# A helical minibinder against a Paenibacillus kinase

A tyrosine sits at the middle of the helical surface that this 94-residue minibinder is modelled to cover. The target is a Paenibacillus protein annotated as "adenylate kinase and related kinase". All structures and binding effects here are computed, and only experiments could confirm them.

Target sequence: MNRQLMKDTIQMLEQELPPLAGIRITAGSDERYLSDMARTLDAYDMTAQERRVLLGCYWLLRQAMRTHHHVPQDERLAGKAVLDGDFLLSLYYQFAARHGLTELIADMATVNKRIQIRRAEGKGTETELHRQMSRFLMKRYKQVAYEVI

Starting binder: DEILELILSFFFFFIKFLMEVLDEISKQSDEEQEEVIDEVVDVFKIIFKERFKILGKLFGGDGDKDDEDEAEDKFQKLLDEMREKYKKDLKEKK

Here is the predicted structure of the unmutated complex.
Amino acid sequence: MNRQLMKDTIQMLEQELPPLAGIRITAGSDERYLSDMARTLDAYDMTAQERRVLLGCYWLLRQAMRTHHHVPQDERLAGKAVLDGDFLLSLYYQFAARHGLTELIADMATVNKRIQIRRAEGKGTETELHRQMSRFLMKRYKQVAYEVI
Amino acid sequence: DEILELILSFFFFFIKFLMEVLDEISKQSDEEQEEVIDEVVDVFKIIFKERFKILGKLFGGDGDKDDEDEAEDKFQKLLDEMREKYKKDLKEKK
Repeated sequence: MNRQLMKDTIQMLEQELPPLAGIRITAGSDERYLSDMARTLDAYDMTAQERRVLLGCYWLLRQAMRTHHHVPQDERLAGKAVLDGDFLLSLYYQFAARHGLTELIADMATVNKRIQIRRAEGKGTETELHRQMSRFLMKRYKQVAYEVI
Repeated sequence: DEILELILSFFFFFIKFLMEVLDEISKQSDEEQEEVIDEVVDVFKIIFKERFKILGKLFGGDGDKDDEDEAEDKFQKLLDEMREKYKKDLKEKK
């Protein structure tokens, strides 16, 4: 279930977003975070398309943060890593806006600004993306109904 | 040289991305569109400011501080003009 959603989501991102030289969308060390978000999405009533789009938004934000968090000390490699993270963040905005998720963009803005301003260690922000996405989901989608029986 | 090409590709592609994003926002519900435009432009302005700092370090032995500041200022003004244009276009739809 979660593996199929993740597979479908990466296919969607690769089909809809421009291929940039040297930047590939991967789970990497974020696989647990992506699986946790896919599980969180399961709690809400939404279409398969909406699940892929929302997980895709989270995936792009997660990889951008990871890329900015793991900047090499070598100055040339550091510059590339920072720019790669910026391209991933830009892809998030493009993808979210293309799919009509302007309310998500607004709700995530404070966390995204904090990540960019600090550039820093990111340890305090690792759970912030998931938490803020969950708040958005709770405001905009119905949870799956309980079994009354 | 290779880093310079990456940086130039970044700026051109980034402006194209921003235009596409603002175009899509303009197509959506207009209830919070101005707020969303402001937030997106603010993030992009922060990103470009950070990247001009990186550019200064990478070319630091050759770059004049005043030239780098002038280039950043022109780019920040471009982003402000894009913000104003899209907000003005939204108001004209009413």

That tyrosine, the target's Tyr93, initially meets Val21 on the binder's first helix and Val40, Val43 and Phe44 on its second. Each design is compared with the best so far, called the reference.

## Design 1: E24K, E39D, E50F

These three changes are predicted to weaken binding. In the starting binder, Glu24 lies against target Ala97 and Arg98, while Glu39 and Glu50 form salt bridges with target Lys113 and Arg119, respectively. The variant cannot be placed reliably. A lysine beside Arg98 may be repelled, but the other changes could matter too.

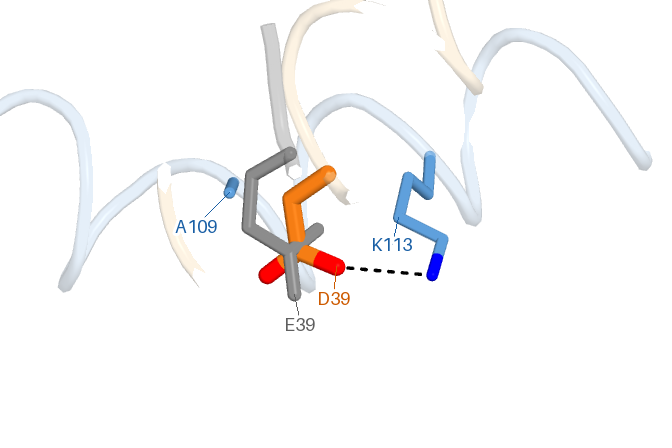
E39D beside target Ala109 and Lys113, with the old side chain gray, the new one orange and target residues blue. In every panel, a dashed line is a polar contact in that particular model; some don't hold up in repeat predictions, and the text doesn't count them.

## Design 2: E24W

Predicted affinity decreases with E24W. No dependable arrangement of the complex emerges, so we can only infer that an indole is too bulky for the spot glutamate occupies against target Ala97 and Arg98. The starting binder remains the reference.

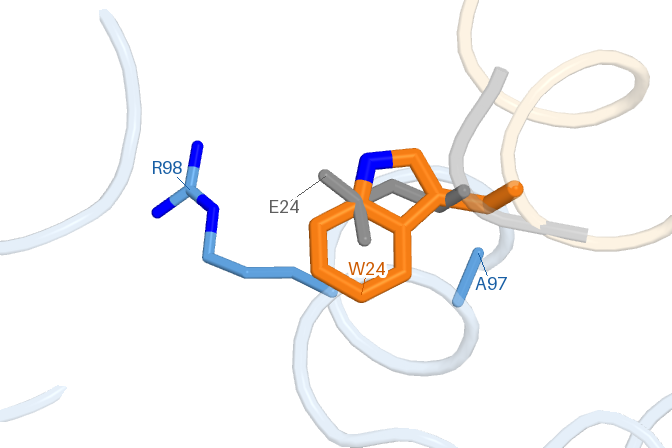
E24W beside target Ala97 and Arg98.

## Design 3: E32K

E32K is predicted to strengthen binding and gives a new reference. Glu32, on the binder's second helix, has no lasting partner, whereas lysine forms a salt bridge with target Asp107. That attraction apparently outweighs the nearby positive charge of target Lys139. Elsewhere, binder Phe14 gains contact with target Asp86, and binder Gln28 hydrogen-bonds to the backbone of target Ala97.

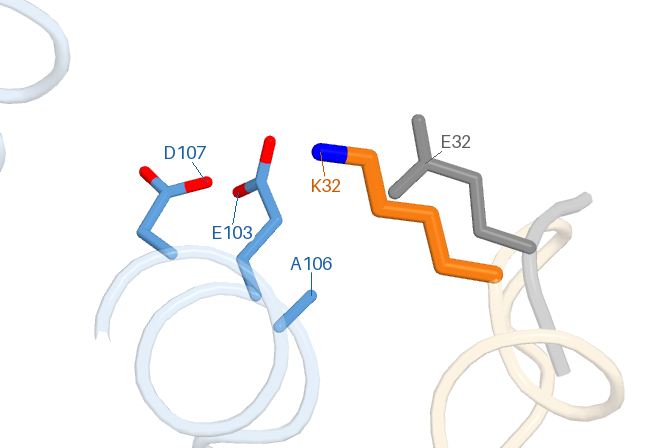
E32K with target Glu103, Ala106 and Asp107.

## Design 4: F14Y, E50M, R51Q

Predicted affinity is essentially unchanged, so the reference stays. Binder Tyr14 keeps the phenylalanine's packing and adds a hydrogen bond to the backbone of target Phe87, and binder Met50 reaches target Ala120. Replacing binder Arg51, however, trades a salt bridge with target Asp86 for a hydrogen bond and gives up target His68 and Val82. Gains and losses may cancel.

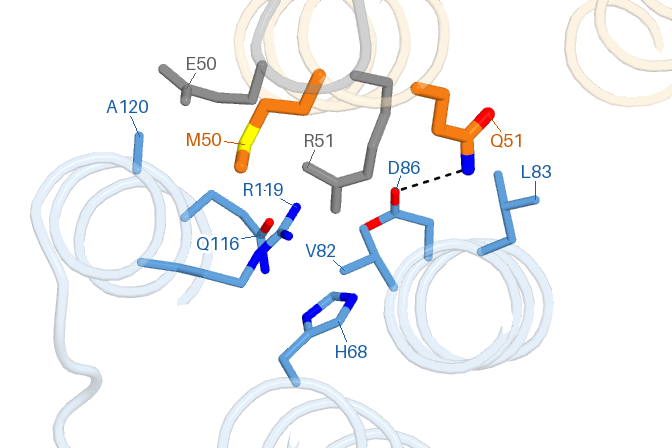
R51Q and E50M with target His68, Val82, Asp86, Arg119 and Ala120.

## Design 5: E31D

E31D makes no appreciable difference to predicted binding and is dropped. Neither acid at this binder loop position engages the target consistently.

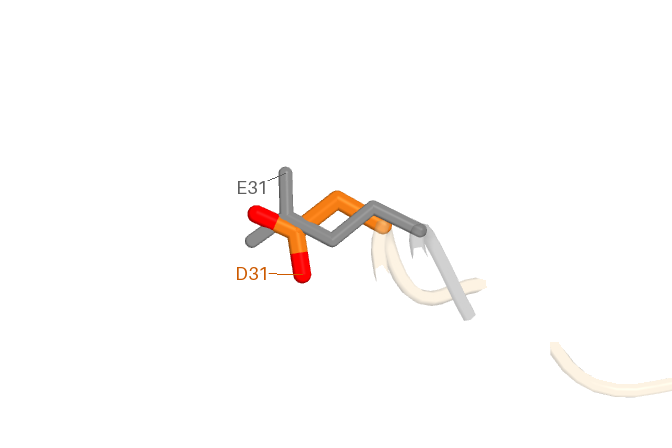
E31D, with no target residue near enough to draw.

## Design 6: F17I, D42L, V43W

This design is predicted to bind more tightly and becomes the reference. Where binder Val43 touched target Tyr93 and Lys113, tryptophan spans Tyr93 and Leu89, plausibly burying more nonpolar surface. Binder Ile17 keeps target Ser90 and Gln94 but releases Leu91, and D42L removes a salt bridge to Lys113.

Binder Glu20 also gains a salt bridge with target Arg98, and binder Gln28 a hydrogen bond to the backbone of target Thr102. The tryptophan is a tempting explanation, but its contribution is not isolated.

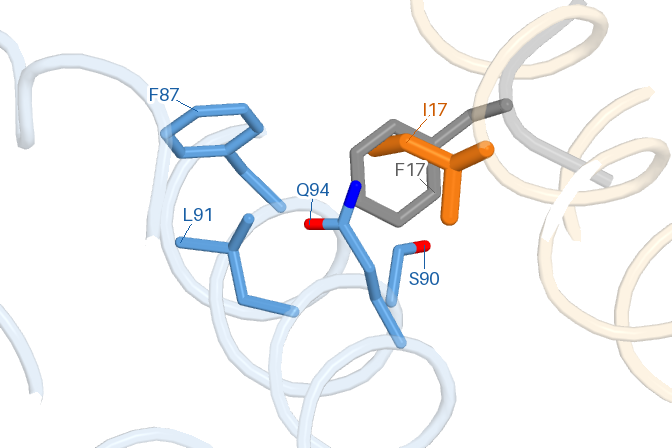
F17I with target Phe87, Ser90, Leu91 and Gln94.

## Design 7: L58Y

By the score, L58Y is about level with the reference and is not kept. Binder Leu58 only grazes target Glu75, Arg76 and Gly79. Tyrosine rests against Arg76 and hydrogen-bonds to it through its own backbone, while binder Lys57 pairs with Glu75. The contacts do not explain why these additions bring no benefit.

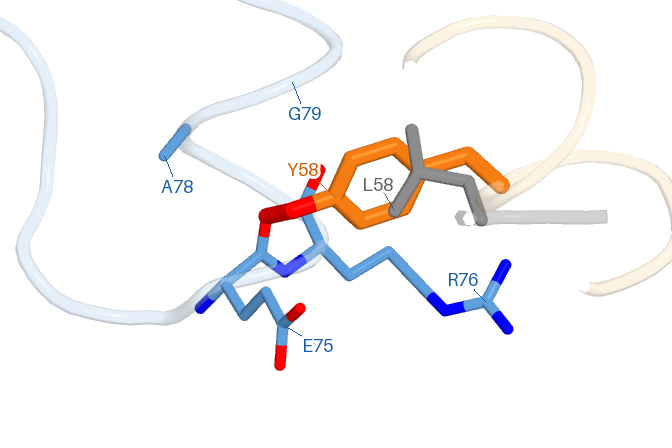
L58Y near target Glu75, Arg76, Ala78 and Gly79.

## Design 8: E24I, V36N, W43Y, F59N

Predicted affinity decreases sharply, and the reference stands. Binder Val36 nestles against target Thr102, Ile105 and Ala106; asparagine gains a hydrogen bond to the Thr102 backbone but loses Ile105. Binder Tyr43 retains target Tyr93 but exchanges Leu89 for Asn112. Binder Ile24 keeps the glutamate's neighbours, and position 59 stays out of contact. Eroded hydrophobic packing is a reasonable suspect, though no single change can be blamed.

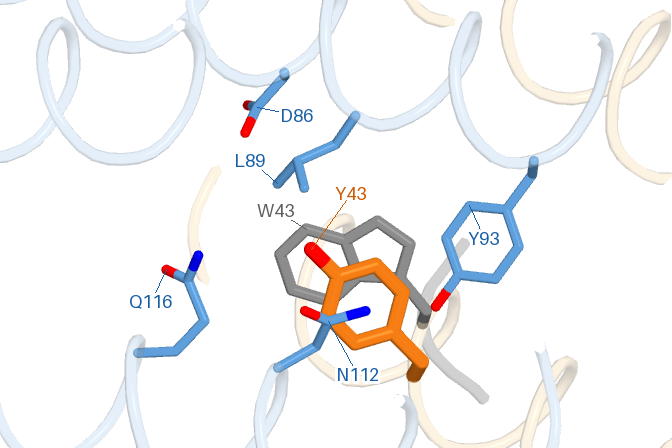
W43Y with target Asp86, Leu89, Tyr93, Asn112 and Gln116.

## Design 9: K32Q

K32Q is predicted to weaken binding, so the lysine stays. Glutamine loses the salt bridge to target Asp107 and merely brushes Glu103 and Ala106. Lysine now outranks both an acid and a neutral amide, suggesting that the positive charge itself helps.

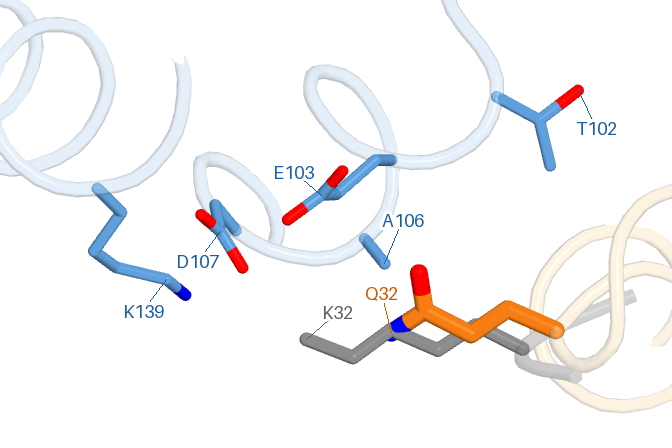
K32Q with target Glu103, Ala106, Asp107 and Lys139.

## Design 10: I17D, E20Q, I25W

This combination is far inferior by the score and is discarded. In the reference, binder Ile17 covers target Ser90 and Gln94, binder Glu20 engages target Gln94 and Arg98, and binder Ile25 skims target Ala97 and Thr102. The variant has no trustworthy binding geometry. Burying an acid, removing a salt bridge and adding bulk could each contribute.

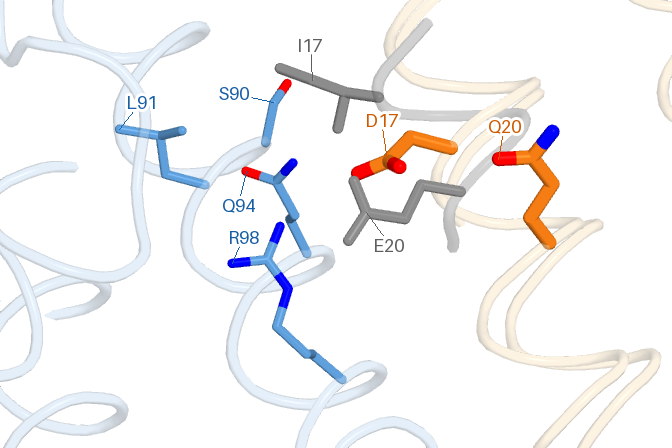
I17D and E20Q laid onto the earlier design's pose, with target Ser90, Leu91, Gln94 and Arg98.

## Design 11: E24N

Predicted affinity increases with E24N, which is carried forward. Asparagine lies against target Ala97 and Arg98 just as glutamate did, so the contacts offer no explanation. Given the poorer result with tryptophan, a compact polar side chain may simply fit best.

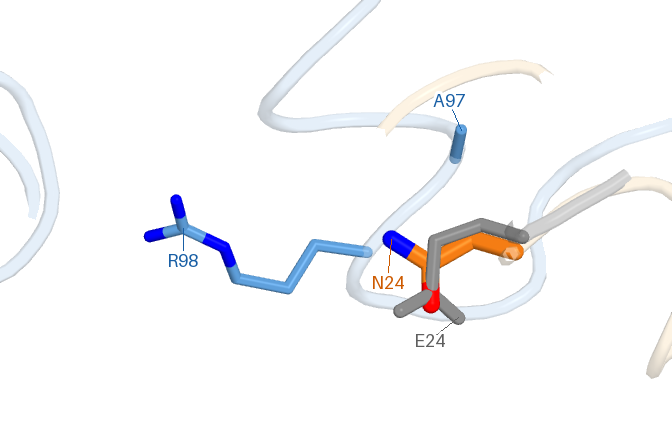
E24N beside target Ala97 and Arg98.

## Design 12: I7L, E20D, V21T, M82L

Together these changes leave predicted binding about where it was, and none is adopted here. Binder Asp20 packs less than glutamate but preserves the hydrogen bond to target Gln94 and the salt bridge to Arg98. Binder Thr21 gives up target Ala97 and gains a hydrogen bond to the Gln94 backbone. Binder positions 7 and 82 make no persistent contact.

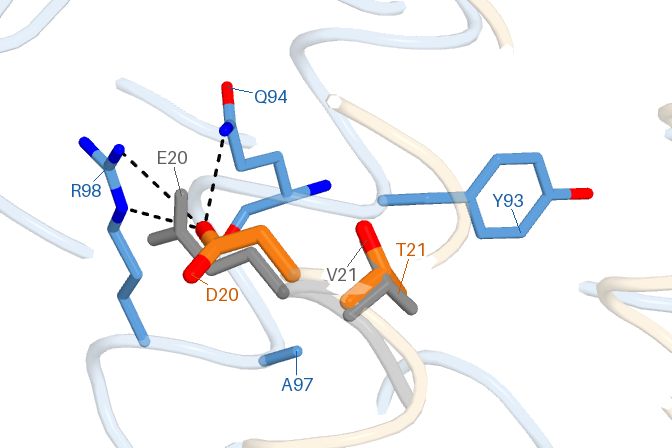
V21T and E20D with target Tyr93, Gln94, Ala97 and Arg98.

## Design 13: E39L

E39L is superior by the score and joins the reference. Binder Glu39 has by now lost its original salt bridge and touches only target Ala109. Leucine has the same neighbour, and its hydrocarbon presumably suits alanine's methyl group better than an unpaired carboxylate does.

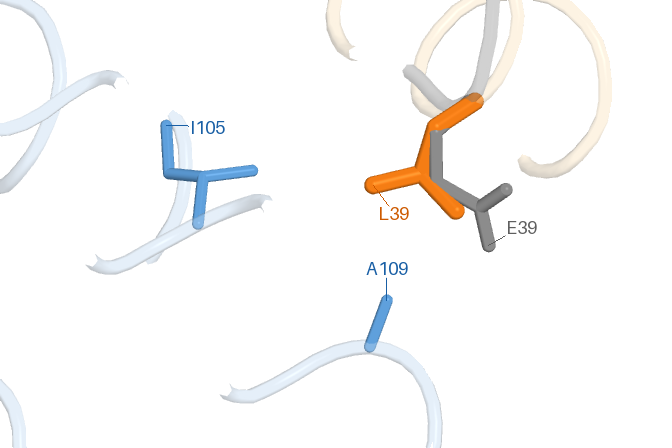
E39L with target Ile105 and Ala109.

## Design 14: E20Y

With E20Y, the design is predicted to bind much more weakly. Binder Glu20 hydrogen-bonds to target Gln94 and pairs with Arg98, whereas the tyrosine variant finds no convincing placement. Since aspartate was tolerated and glutamine appeared in another steep decline, both alongside other changes, negative charge probably matters here. Glutamate stays.

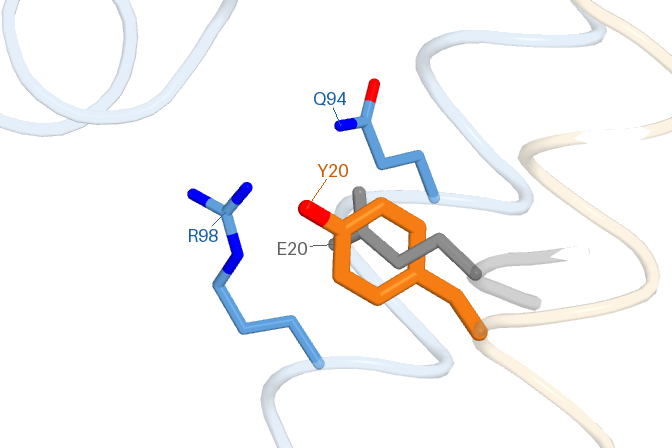
E20Y with target Gln94 and Arg98.

## Design 15: F13T, V21T, D30S, E50N

These changes are predicted to strengthen binding, and all four are kept. In the binder's loop, Asp30 sits near the like charge of target Glu103; serine hydrogen-bonds to that glutamate while staying against target Thr102. Binder Thr21 again bonds to the backbone of target Gln94, binder Thr13 loses most of the phenylalanine's contact with target Phe87, and binder position 50 remains unengaged. Relief of repulsion by D30S is a plausible cause, but it is never tested alone.

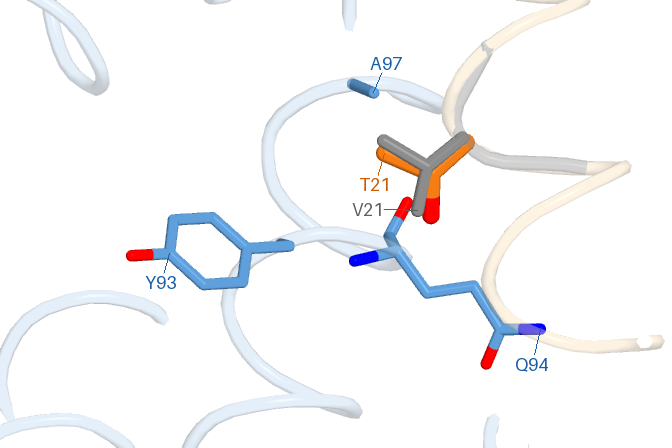
V21T with target Tyr93, Gln94 and Ala97.

## Design 16: F44H, K65G, F75L

Predicted affinity drops steeply, leaving the reference in place. Binder Phe44 had rested on target Ser90, while binder Lys65 and Phe75, on the third helix, had no regular target partner. The variant's position on the target is uncertain. Histidine may be too polar for the interface, or the other changes may destabilize the binder's fold, glycine being a poor helix former.

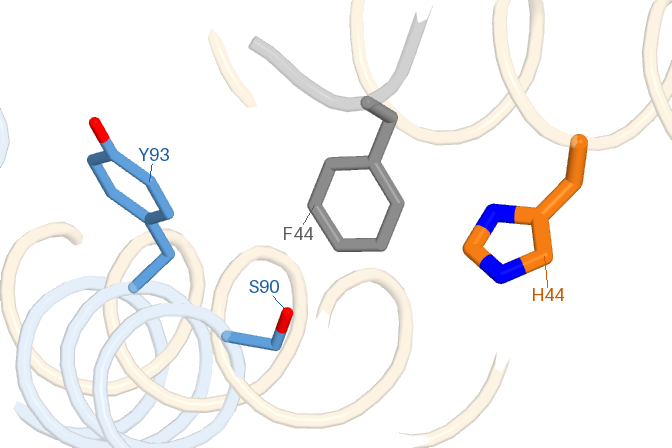
F44H laid onto the earlier design's pose, with target Ser90 and Tyr93.

## The final binder and what the target wants

Design 15 is the best overall and is predicted to bind far more tightly than the start. It carries F13T, F17I, V21T, E24N, D30S, E32K, E39L, D42L, V43W and E50N.

Final sequence: DEILELILSFFFTFIKILMETLDNISKQSSEKQEEVIDLVVLWFKIIFKNRFKILGKLFGGDGDKDDEDEAEDKFQKLLDEMREKYKKDLKEKK

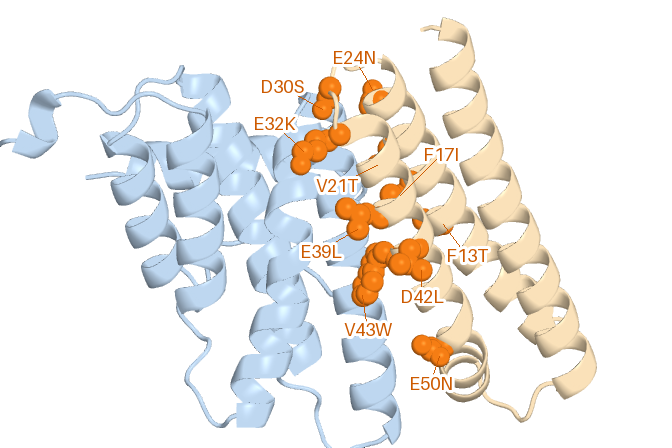
The final complex, with the target pale blue, the binder pale orange and side chains that differ from the start as orange spheres.

The predictions favor a nonpolar core spread across two binder helices. On the first, Phe10, Phe14 and Ile17 follow the target from Leu83 to Gln94. On the second, Val40, Trp43 and Phe44 cover target Leu89, Ser90 and Tyr93, while binder Val36 and Leu39 meet target Ile105, Ala106 and Ala109.

Around that core, they favor matched polar groups on the binder: an acid at 20 facing target Arg98, a compact amide at 24 and, less certainly, serine at 30 beside target Glu103. Lysine is preferred at binder position 32, although the final model shows it only against target Ala106, without the Asp107 salt bridge. Binder Arg51 pairs with target Asp86, though glutamine was tolerated in one combination.

The predictions argue against large aromatics at binder positions 20 and 24, and against losing the positive charge at 32. On the weaker evidence of combined changes, they also discourage polar or charged side chains at the binder's packing positions 17, 36 and 44.